Engineer: A lone phenylalanine sits among the arginines of this site, on the Transposase Synechocystis PCC 6803 domain-containing protein from Rubrobacteraceae.

The target sequence is MDAYSEDLRTKIVEAVGRGMPKTQAARTFGVSRSSVKRYVGTATKGEPLAPKRHPGSRPKLDERARRLLEADVECRPAASLKERCLFVRRVAGVSVSESTLSRLLRRLGFTQKNGAWQRASATSS

The starting minibinder is PLPGESEAAYRRRERLGAYLVIANLEAMLENVRAKPVGPGGEREKRATIEAIQDALREDRRILAALQ

Here is the predicted structure of the unmutated complex.
Amino acid sequence: MDAYSEDLRTKIVEAVGRGMPKTQAARTFGVSRSSVKRYVGTATKGEPLAPKRHPGSRPKLDERARRLLEADVECRPAASLKERCLFVRRVAGVSVSESTLSRLLRRLGFTQKNGAWQRASATSS
Amino acid sequence: PLPGESEAAYRRRERLGAYLVIANLEAMLENVRAKPVGPGGEREKRATIEAIQDALREDRRILAALQ
């Protein structure tokens, strides 16, 4: 499911409204064609460009998925975000982008240092 | 299956995927078991172990079905 910002959605709708083909808009803005169609359709109906579904909701990790993710980071601190996304998808059925996963790891108390994820040091300025 | 992928290629890809995930889960399990926990941390550690074991059971079943 798409979780694109309101600003990005507005830019997509404006581009298509000016005549950009939807397939070109998808490539230009890095989103799926189905997302472009949905945003344009919403705008055509006169609805606000802000999505009614919570686009700002981060992908929800249930307690089990969180445990598996944290355990994976502890075991493989240097694995790429791409590898972690694939792991989480396979074991927990959660699809997240690499950027979303990075934010989740920071929320869970990890930071990236020298190509590896480590728990952040306690209290720093 | 991927577009244009044969049944044999699909099974091979799925078998490799299951094998790799199982190996990762096994390493995770040993890592968690080796990690000391303070008082009150035992339940959380147990829940993590159970999550890993459940995932192992699922992926081992998948691998067995592909062999």

How do they meet?

Analyst: Every structure and binding effect here is a prediction from computer-generated interfaces, with nothing measured. The site is mostly helical. From the binder's first helix, Met28 lies against the target's Phe87, Leu68, Ala71, Asp72 and Cys75. Binder Leu25 also touches Phe87, and Asn24 hydrogen-bonds to target Asp72 and Arg76. Around them are salt bridges: binder Glu14 and Asp59 to target Arg90, binder Glu44 to target Arg66 and Arg67, and binder Lys35 to target Glu74.

Engineer: The first round puts isoleucine in place of Val21, methionine in place of Leu25 and aspartate in place of Glu44. What happens?

Analyst: Predicted affinity falls. On the first helix, Ile21 still rests on target Arg90, but Met25 trades target Phe87 for Val91. On the second, Asp44 keeps only the bridge to target Arg67, perhaps for lack of reach. The binder also shifts, so the cause is hard to place.

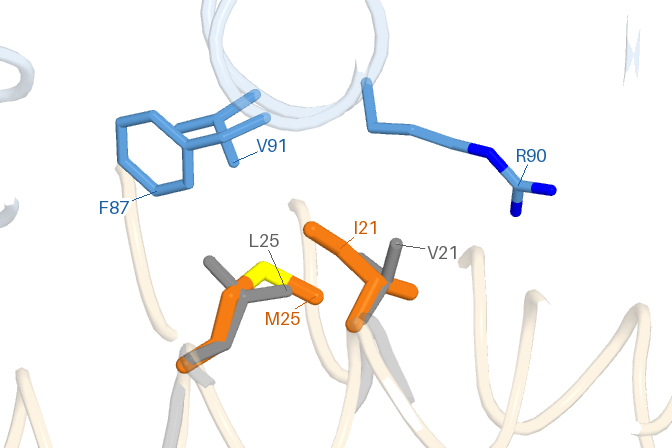
Methionine in place of Leu25 and isoleucine in place of Val21 near target Phe87, Arg90 and Val91, with old side chains gray, new ones orange and target residues blue. These views use one predicted model apiece and draw its polar contacts as dashes; only those that persist from model to model count as bonds in the text.

Engineer: What about isoleucine in place of both Val32 and Lys35?

Analyst: That lowers predicted affinity. Ile32 fits more closely against target Ala71, but Ile35, in the loop between the helices, has no charge to pair with target Glu74. The pose moves, and the added packing apparently fails to compensate.

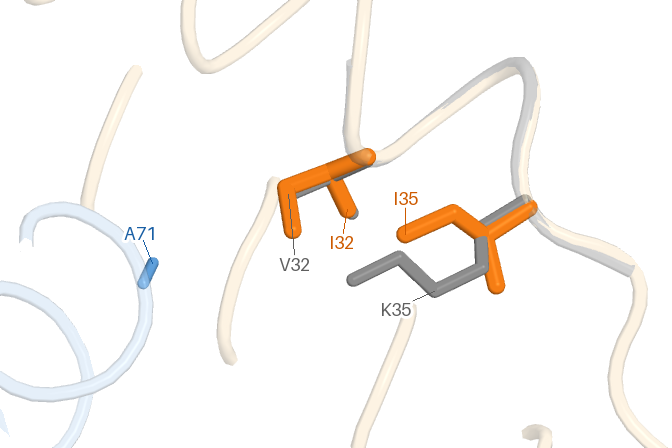
Isoleucine in place of Val32 and Lys35, with target Ala71.

Engineer: Aspartate in place of Asn24, arginine in place of Glu44 and leucine in place of Ala51?

Analyst: Predicted affinity falls sharply. Asp24 bridges to target Arg76, but brings a negative charge beside target Asp72, where the neutral amide could hydrogen-bond to both. Arg44 exchanges the target's Arg66 and Arg67 for Glu70. Leu51, on the second helix, leaves target Leu68 for Arg64 and Arg67.

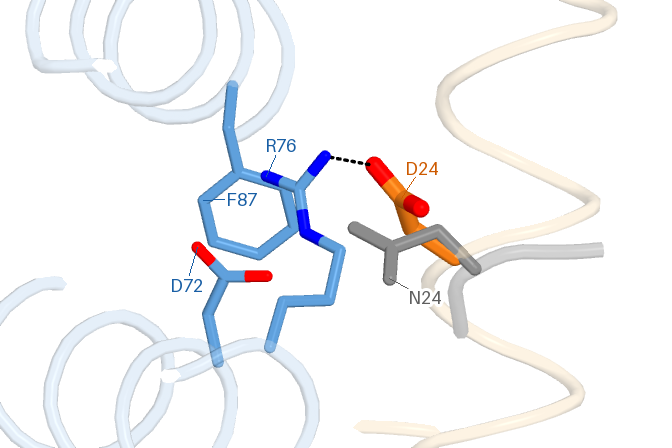
Aspartate in place of Asn24, with target Asp72, Arg76 and Phe87.

Engineer: Methionine in place of Ala18, glutamine in place of Leu25 and arginine in place of Glu44?

Analyst: There is a large fall in predicted affinity, and no reliable binding arrangement emerges. Ala18 only grazed target Arg90. I suspect the polar glutamine suits target Phe87 poorly and Arg44 repels the arginines that glutamate attracted, but there are no new contacts to confirm it.

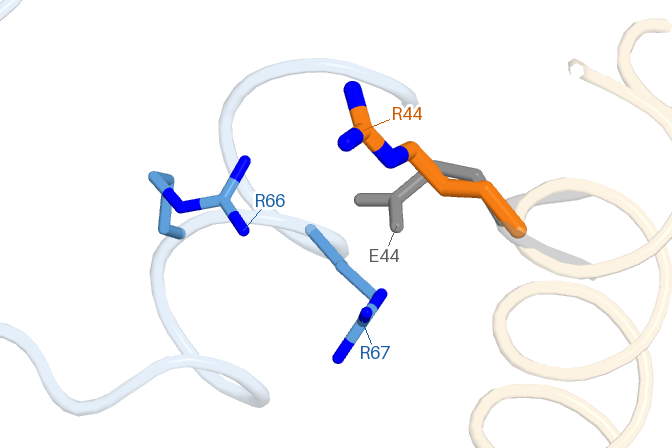
Arginine in place of Glu44, with target Arg66 and Arg67.

Engineer: How about methionine in place of Val21 and alanine in place of Asn24?

Analyst: Predicted affinity drops steeply, and the binder cannot be placed with confidence. Alanine has no side-chain amide for target Asp72 and Arg76, while methionine adds length beside target Arg90. Either could be responsible.

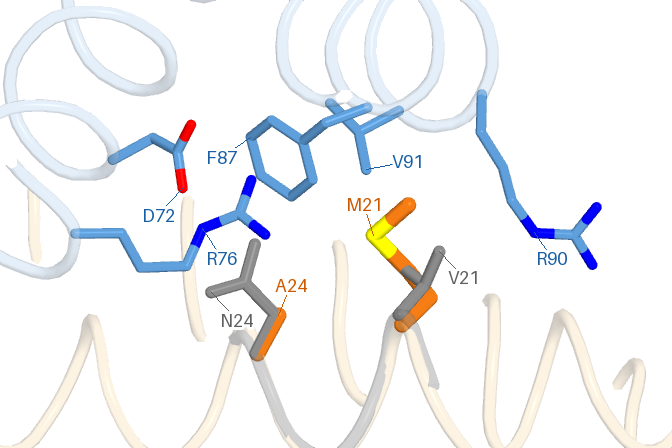
Methionine in place of Val21 and alanine in place of Asn24, with target Asp72, Arg76, Phe87 and Arg90.

Engineer: Alanine in place of Val21, aspartate in place of Glu58 and serine in place of Ala65?

Analyst: Predicted affinity rises, making this the best design so far, and all three mutations carry forward. The smaller Ala21 still touches target Arg90. On the second helix, Asp58 forms a salt bridge with target Arg64, where glutamate had no stable partner. Position 65 stays out of the interface. The new bridge is a plausible reason, though it isn't tested alone.

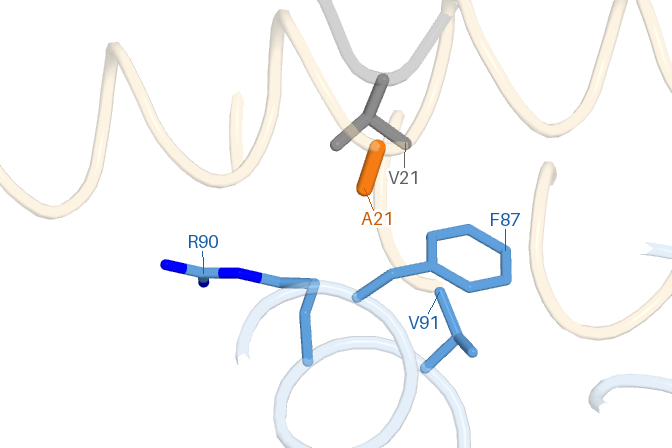
Alanine in place of Val21, with target Phe87, Arg90 and Val91.

Engineer: On that design, arginine in place of Ala18 and methionine in place of Glu44?

Analyst: Predicted affinity falls a long way. Arg18 brings a positive charge close to target Arg90, and Met44 lies along target Arg67 without glutamate's salt bridges. The binder moves, and its Glu14 loses Arg90. Both mutations probably worsen the charge match.

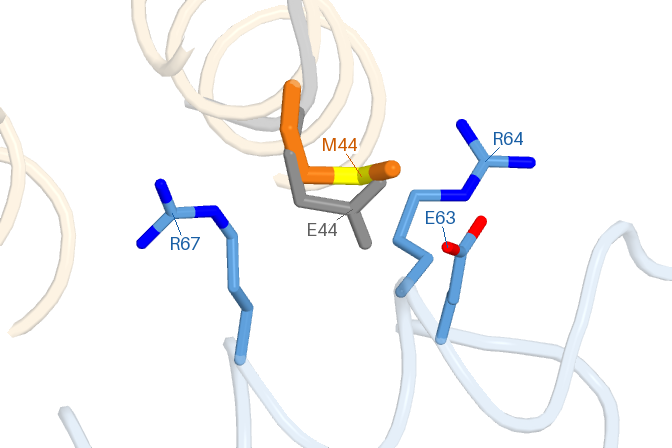
Methionine in place of Glu44, with target Glu63, Arg64 and Arg67.

Engineer: Leucine in place of Lys35, with arginine in place of Glu44?

Analyst: The fall in predicted affinity is large, with no dependable pose. Leucine cannot bridge to target Glu74, and arginine carries the same charge as target Arg66 and Arg67. Removing neighbouring charge pairs may leave this end of the binder unanchored.

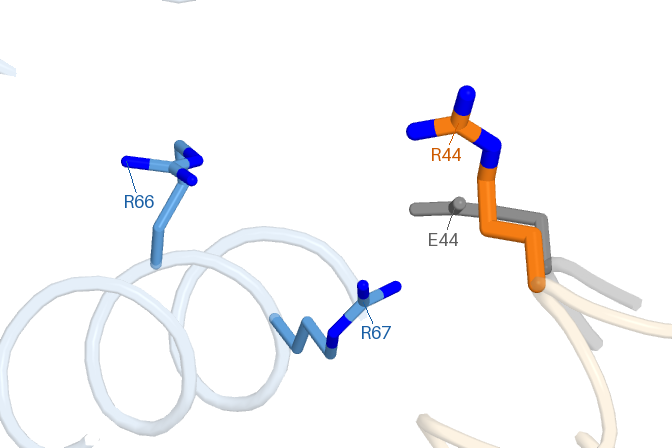
Arginine in place of Glu44, with target Arg66 and Arg67.

Engineer: Alanine in place of Asn24, lysine in place of Ala51 and glutamate in place of Asp59?

Analyst: Predicted affinity is far lower, and the docking is uncertain. Alanine again removes the hydrogen-bonding amide. Ala51 touched target Leu68, so lysine would likely put positive charge near target Arg64 and Arg67. Asp59 only brushes target Arg90 and Val91 in the best design so far, making its part unclear.

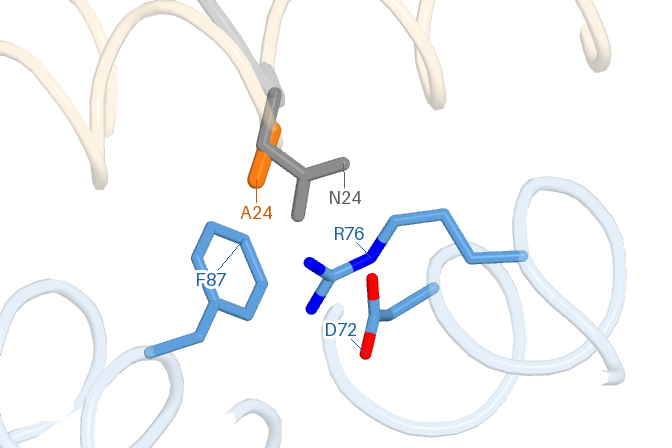
Alanine in place of Asn24, with target Asp72, Arg76 and Phe87.

Engineer: Arginine in place of Ala18, phenylalanine in place of Met28 and glutamate in place of Ile52?

Analyst: Predicted affinity plunges, and no convincing complex forms. A rigid ring may not fit where flexible methionine nestles between the target's Leu68 and Phe87. Glu52 would also bring charge near the nonpolar target Leu68 and Ala71, and Arg18 could repel target Arg90.

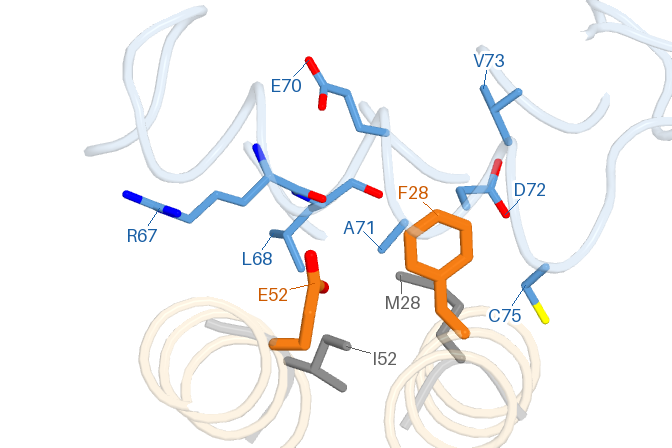
Phenylalanine in place of Met28 and glutamate in place of Ile52, with target Leu68, Ala71, Asp72 and Cys75.

Engineer: Aspartate in place of Asn24 and proline in place of Asn31?

Analyst: They bring a steep fall in predicted affinity. Asp24 bridges to target Arg90 and gives up the hydrogen bonds to target Asp72 and Arg76. Pro31 keeps asparagine's contact with target Cys75, but lacks a backbone NH and may distort the first helix. Binder Leu25 and Met28 also lose some packing.

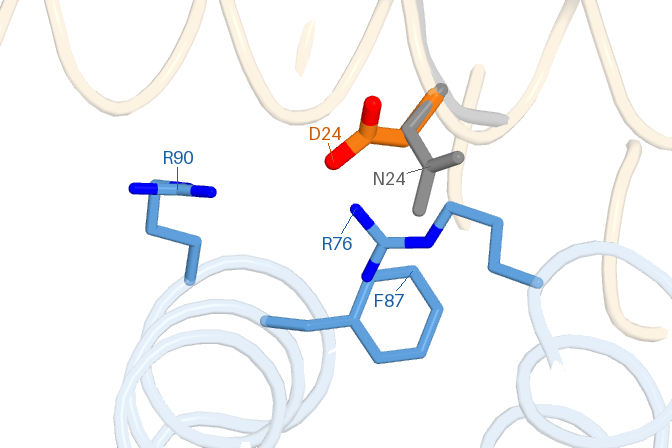
Aspartate in place of Asn24, with target Arg76, Phe87 and Arg90.

Engineer: Aspartate in place of Glu14 and serine in place of Ile52?

Analyst: Predicted affinity falls heavily. Asp14 keeps the bridge to target Arg90 and adds hydrogen bonds, including one to the backbone of target Leu49. Ser52, like isoleucine, only skims target Leu68. The pose changes, but these contacts don't explain so large a loss.

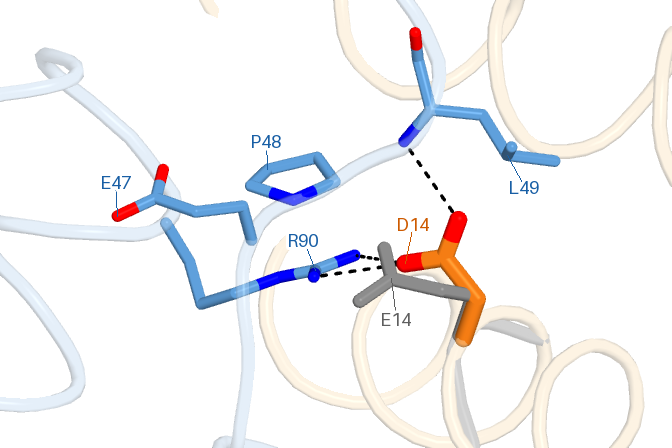
Aspartate in place of Glu14, with target Glu47, Pro48, Leu49 and Arg90.

Engineer: Phenylalanine in place of both Glu14 and Met28, plus lysine in place of Asn31?

Analyst: Again predicted affinity falls sharply. Phe14 loses target Arg90, Phe28 keeps only target Ala71 from methionine's broad patch, and Lys31 hardly reaches target Cys75. In the displaced binder, Asn24 also loses its hydrogen bonds. A larger hydrophobic side chain need not pack more extensively.

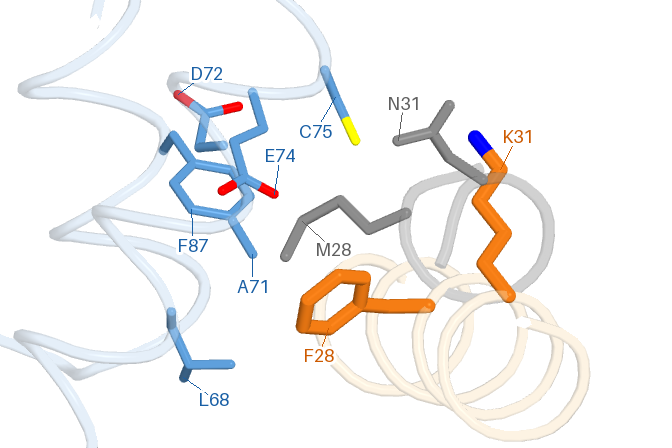
Phenylalanine in place of Met28 and lysine in place of Asn31, with target Leu68, Ala71, Cys75 and Phe87.

Engineer: Tyrosine in place of Ala18 and tryptophan in place of Val32?

Analyst: Predicted affinity goes down. Both replace glancing contacts with fuller ones: Tyr18 lies against target Leu49 and Arg90 and hydrogen-bonds to the target backbone at Leu49 and Ala50, while Trp32 meets target Ala71. The binder shifts, so the bulky rings may be pushing it out of a better fit.

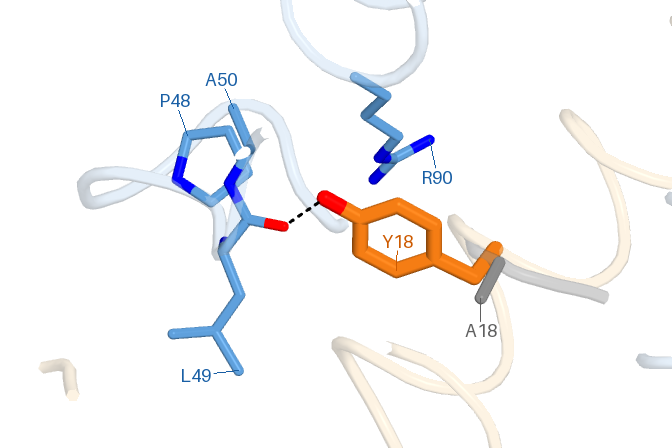
Tyrosine in place of Ala18, with target Pro48, Leu49, Ala50 and Arg90.

Engineer: Lysine in place of Glu44, proline in place of Ala51 and serine in place of Asp58?

Analyst: The result is a fall in predicted affinity. Lys44 scarcely touches target Arg67 and Ser58 lets go of target Arg64, so both lose their salt bridges. Pro51 keeps target Leu68 and adds Arg64, but may strain the second helix.

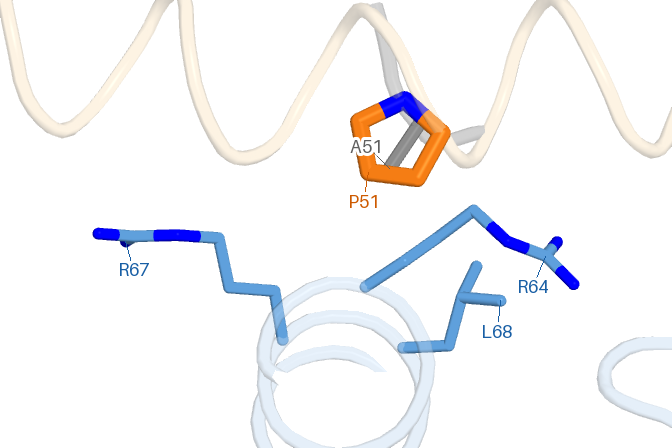
Proline in place of Ala51, with target Arg64, Arg67 and Leu68.

Engineer: Glutamine in place of Glu26 and glutamate in place of Ala47?

Analyst: Predicted affinity is about unchanged, so neither is kept. Position 26 has no lasting target contact either way. Glu47 adds a salt bridge to alanine's packing against target Arg67, but approaches target Glu63, while binder Glu44 nears target Glu70. Attraction and repulsion may cancel.

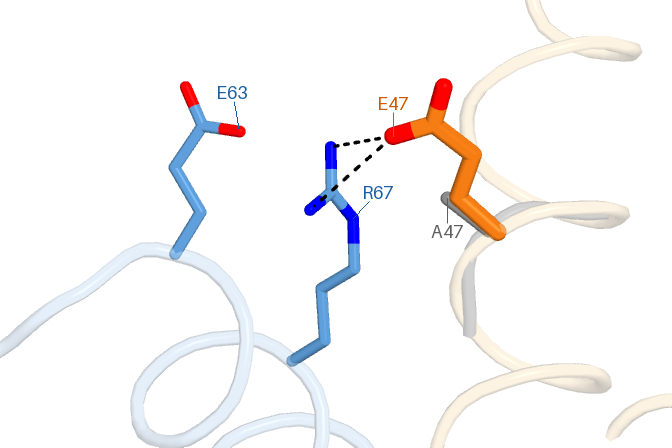
Glutamate in place of Ala47, with target Glu63 and Arg67.

Engineer: Threonine in place of Ala18, methionine in place of Leu25 and glutamate in place of Asp59?

Analyst: Predicted affinity declines. Met25 keeps leucine's contacts with target Phe87 and Val91. Thr18 hydrogen-bonds to target Arg90 and Glu59 bridges to it, but the pose shifts and binder Glu14 loses that arginine. The new partners may simply displace the old one.

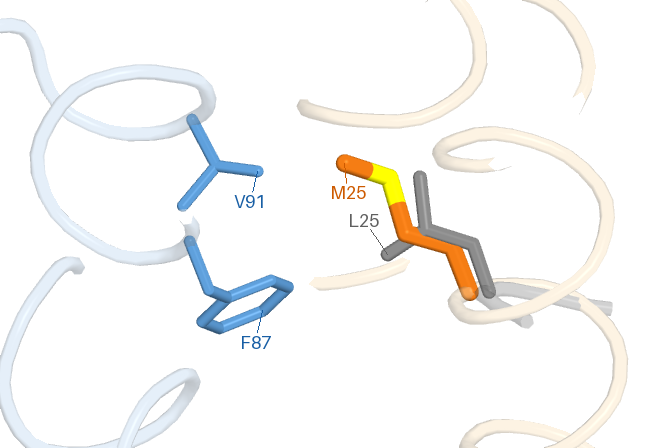
Methionine in place of Leu25, with target Phe87 and Val91.

Engineer: Aspartate in place of Gly17 and serine in place of Glu44?

Analyst: Predicted affinity drops a long way. Asp17, on the first helix, makes no more than glycine's faint contact with target Arg90. Ser44 offers target Arg67 a hydrogen bond, probably a poor substitute for glutamate's salt bridges. Binder Glu14 also loses Arg90, and Met28 loses target Leu68.

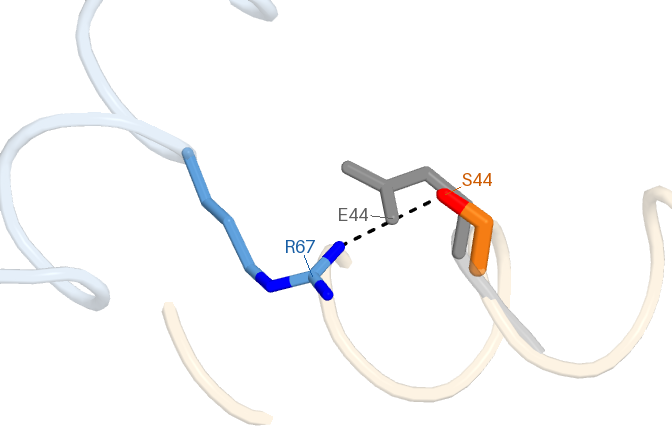
Serine in place of Glu44, with target Arg67.

Engineer: Glutamate in place of Gly17 and aspartate in place of Ala51?

Analyst: Predicted affinity rises, and both mutations are kept. Glu17 makes the bridge to target Arg90 that the shorter aspartate did not, though binder Ala21 loses touch with that arginine. Asp51 keeps target Leu68, adds packing against Arg64 and bridges to Arg67, which binder Glu44 and Thr48 now also lie against. Both acids suit their positive surroundings, and either or both may account for the gain.

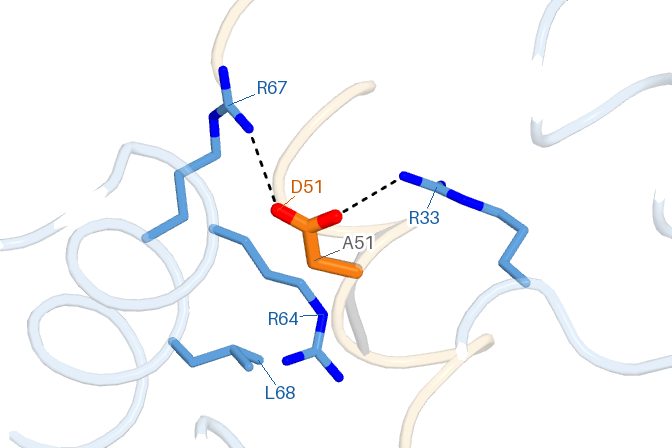
Aspartate in place of Ala51, with target Arg33, Arg64, Arg67 and Leu68.

Engineer: Which design is best overall?

Analyst: That one, with Glu17, Ala21, Asp51, Asp58 and Ser65. Its predicted affinity exceeds the starting design's, and its interface is modelled with confidence.

Its sequence is PLPGESEAAYRRRERLEAYLAIANLEAMLENVRAKPVGPGGEREKRATIEDIQDALRDDRRILASLQ

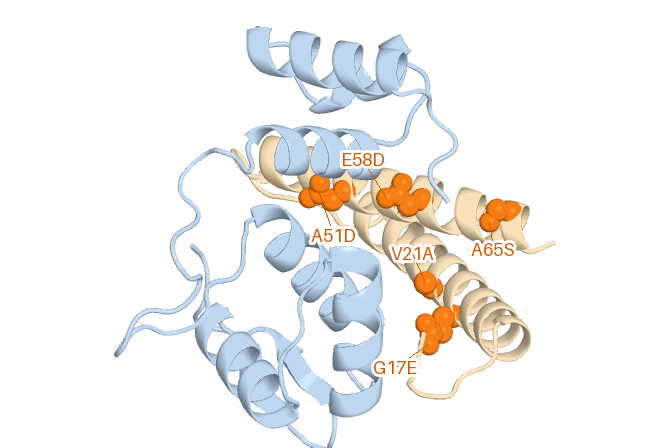
The final complex, with the target pale blue, the binder pale orange and side chains that differ from the start as orange spheres.

Engineer: So what does this target want from a binder?

Analyst: The predictions favor a snug hydrophobic centre flanked by acids, although mutations always came in groups, so individual preferences are inferred. At the centre they favor flexible Met28 and Leu25 against target Phe87 and its neighbours, with neutral Asn24 bonding to target Asp72 and Arg76, and Asn31 against target Cys75.

On one flank, binder Glu14, Glu17 and Asp59 pair with target Arg90. On the other, binder Glu44 pairs with target Arg66 and Arg67, and Asp51 with Arg67. Binder Lys35 supplies a positive charge for target Glu74. Asp58 arrives with a gain, but its bridge to target Arg64 is not a steady part of the final interface.

The predictions favor keeping binder positions 18, 21 and 32 small. They disfavor replacing Glu44 or Asn24, an aromatic ring at 28, prolines within the helices and positive charges facing the arginines. An added acid seems most useful where it reaches an arginine without approaching the target's own acids or displacing an existing partner.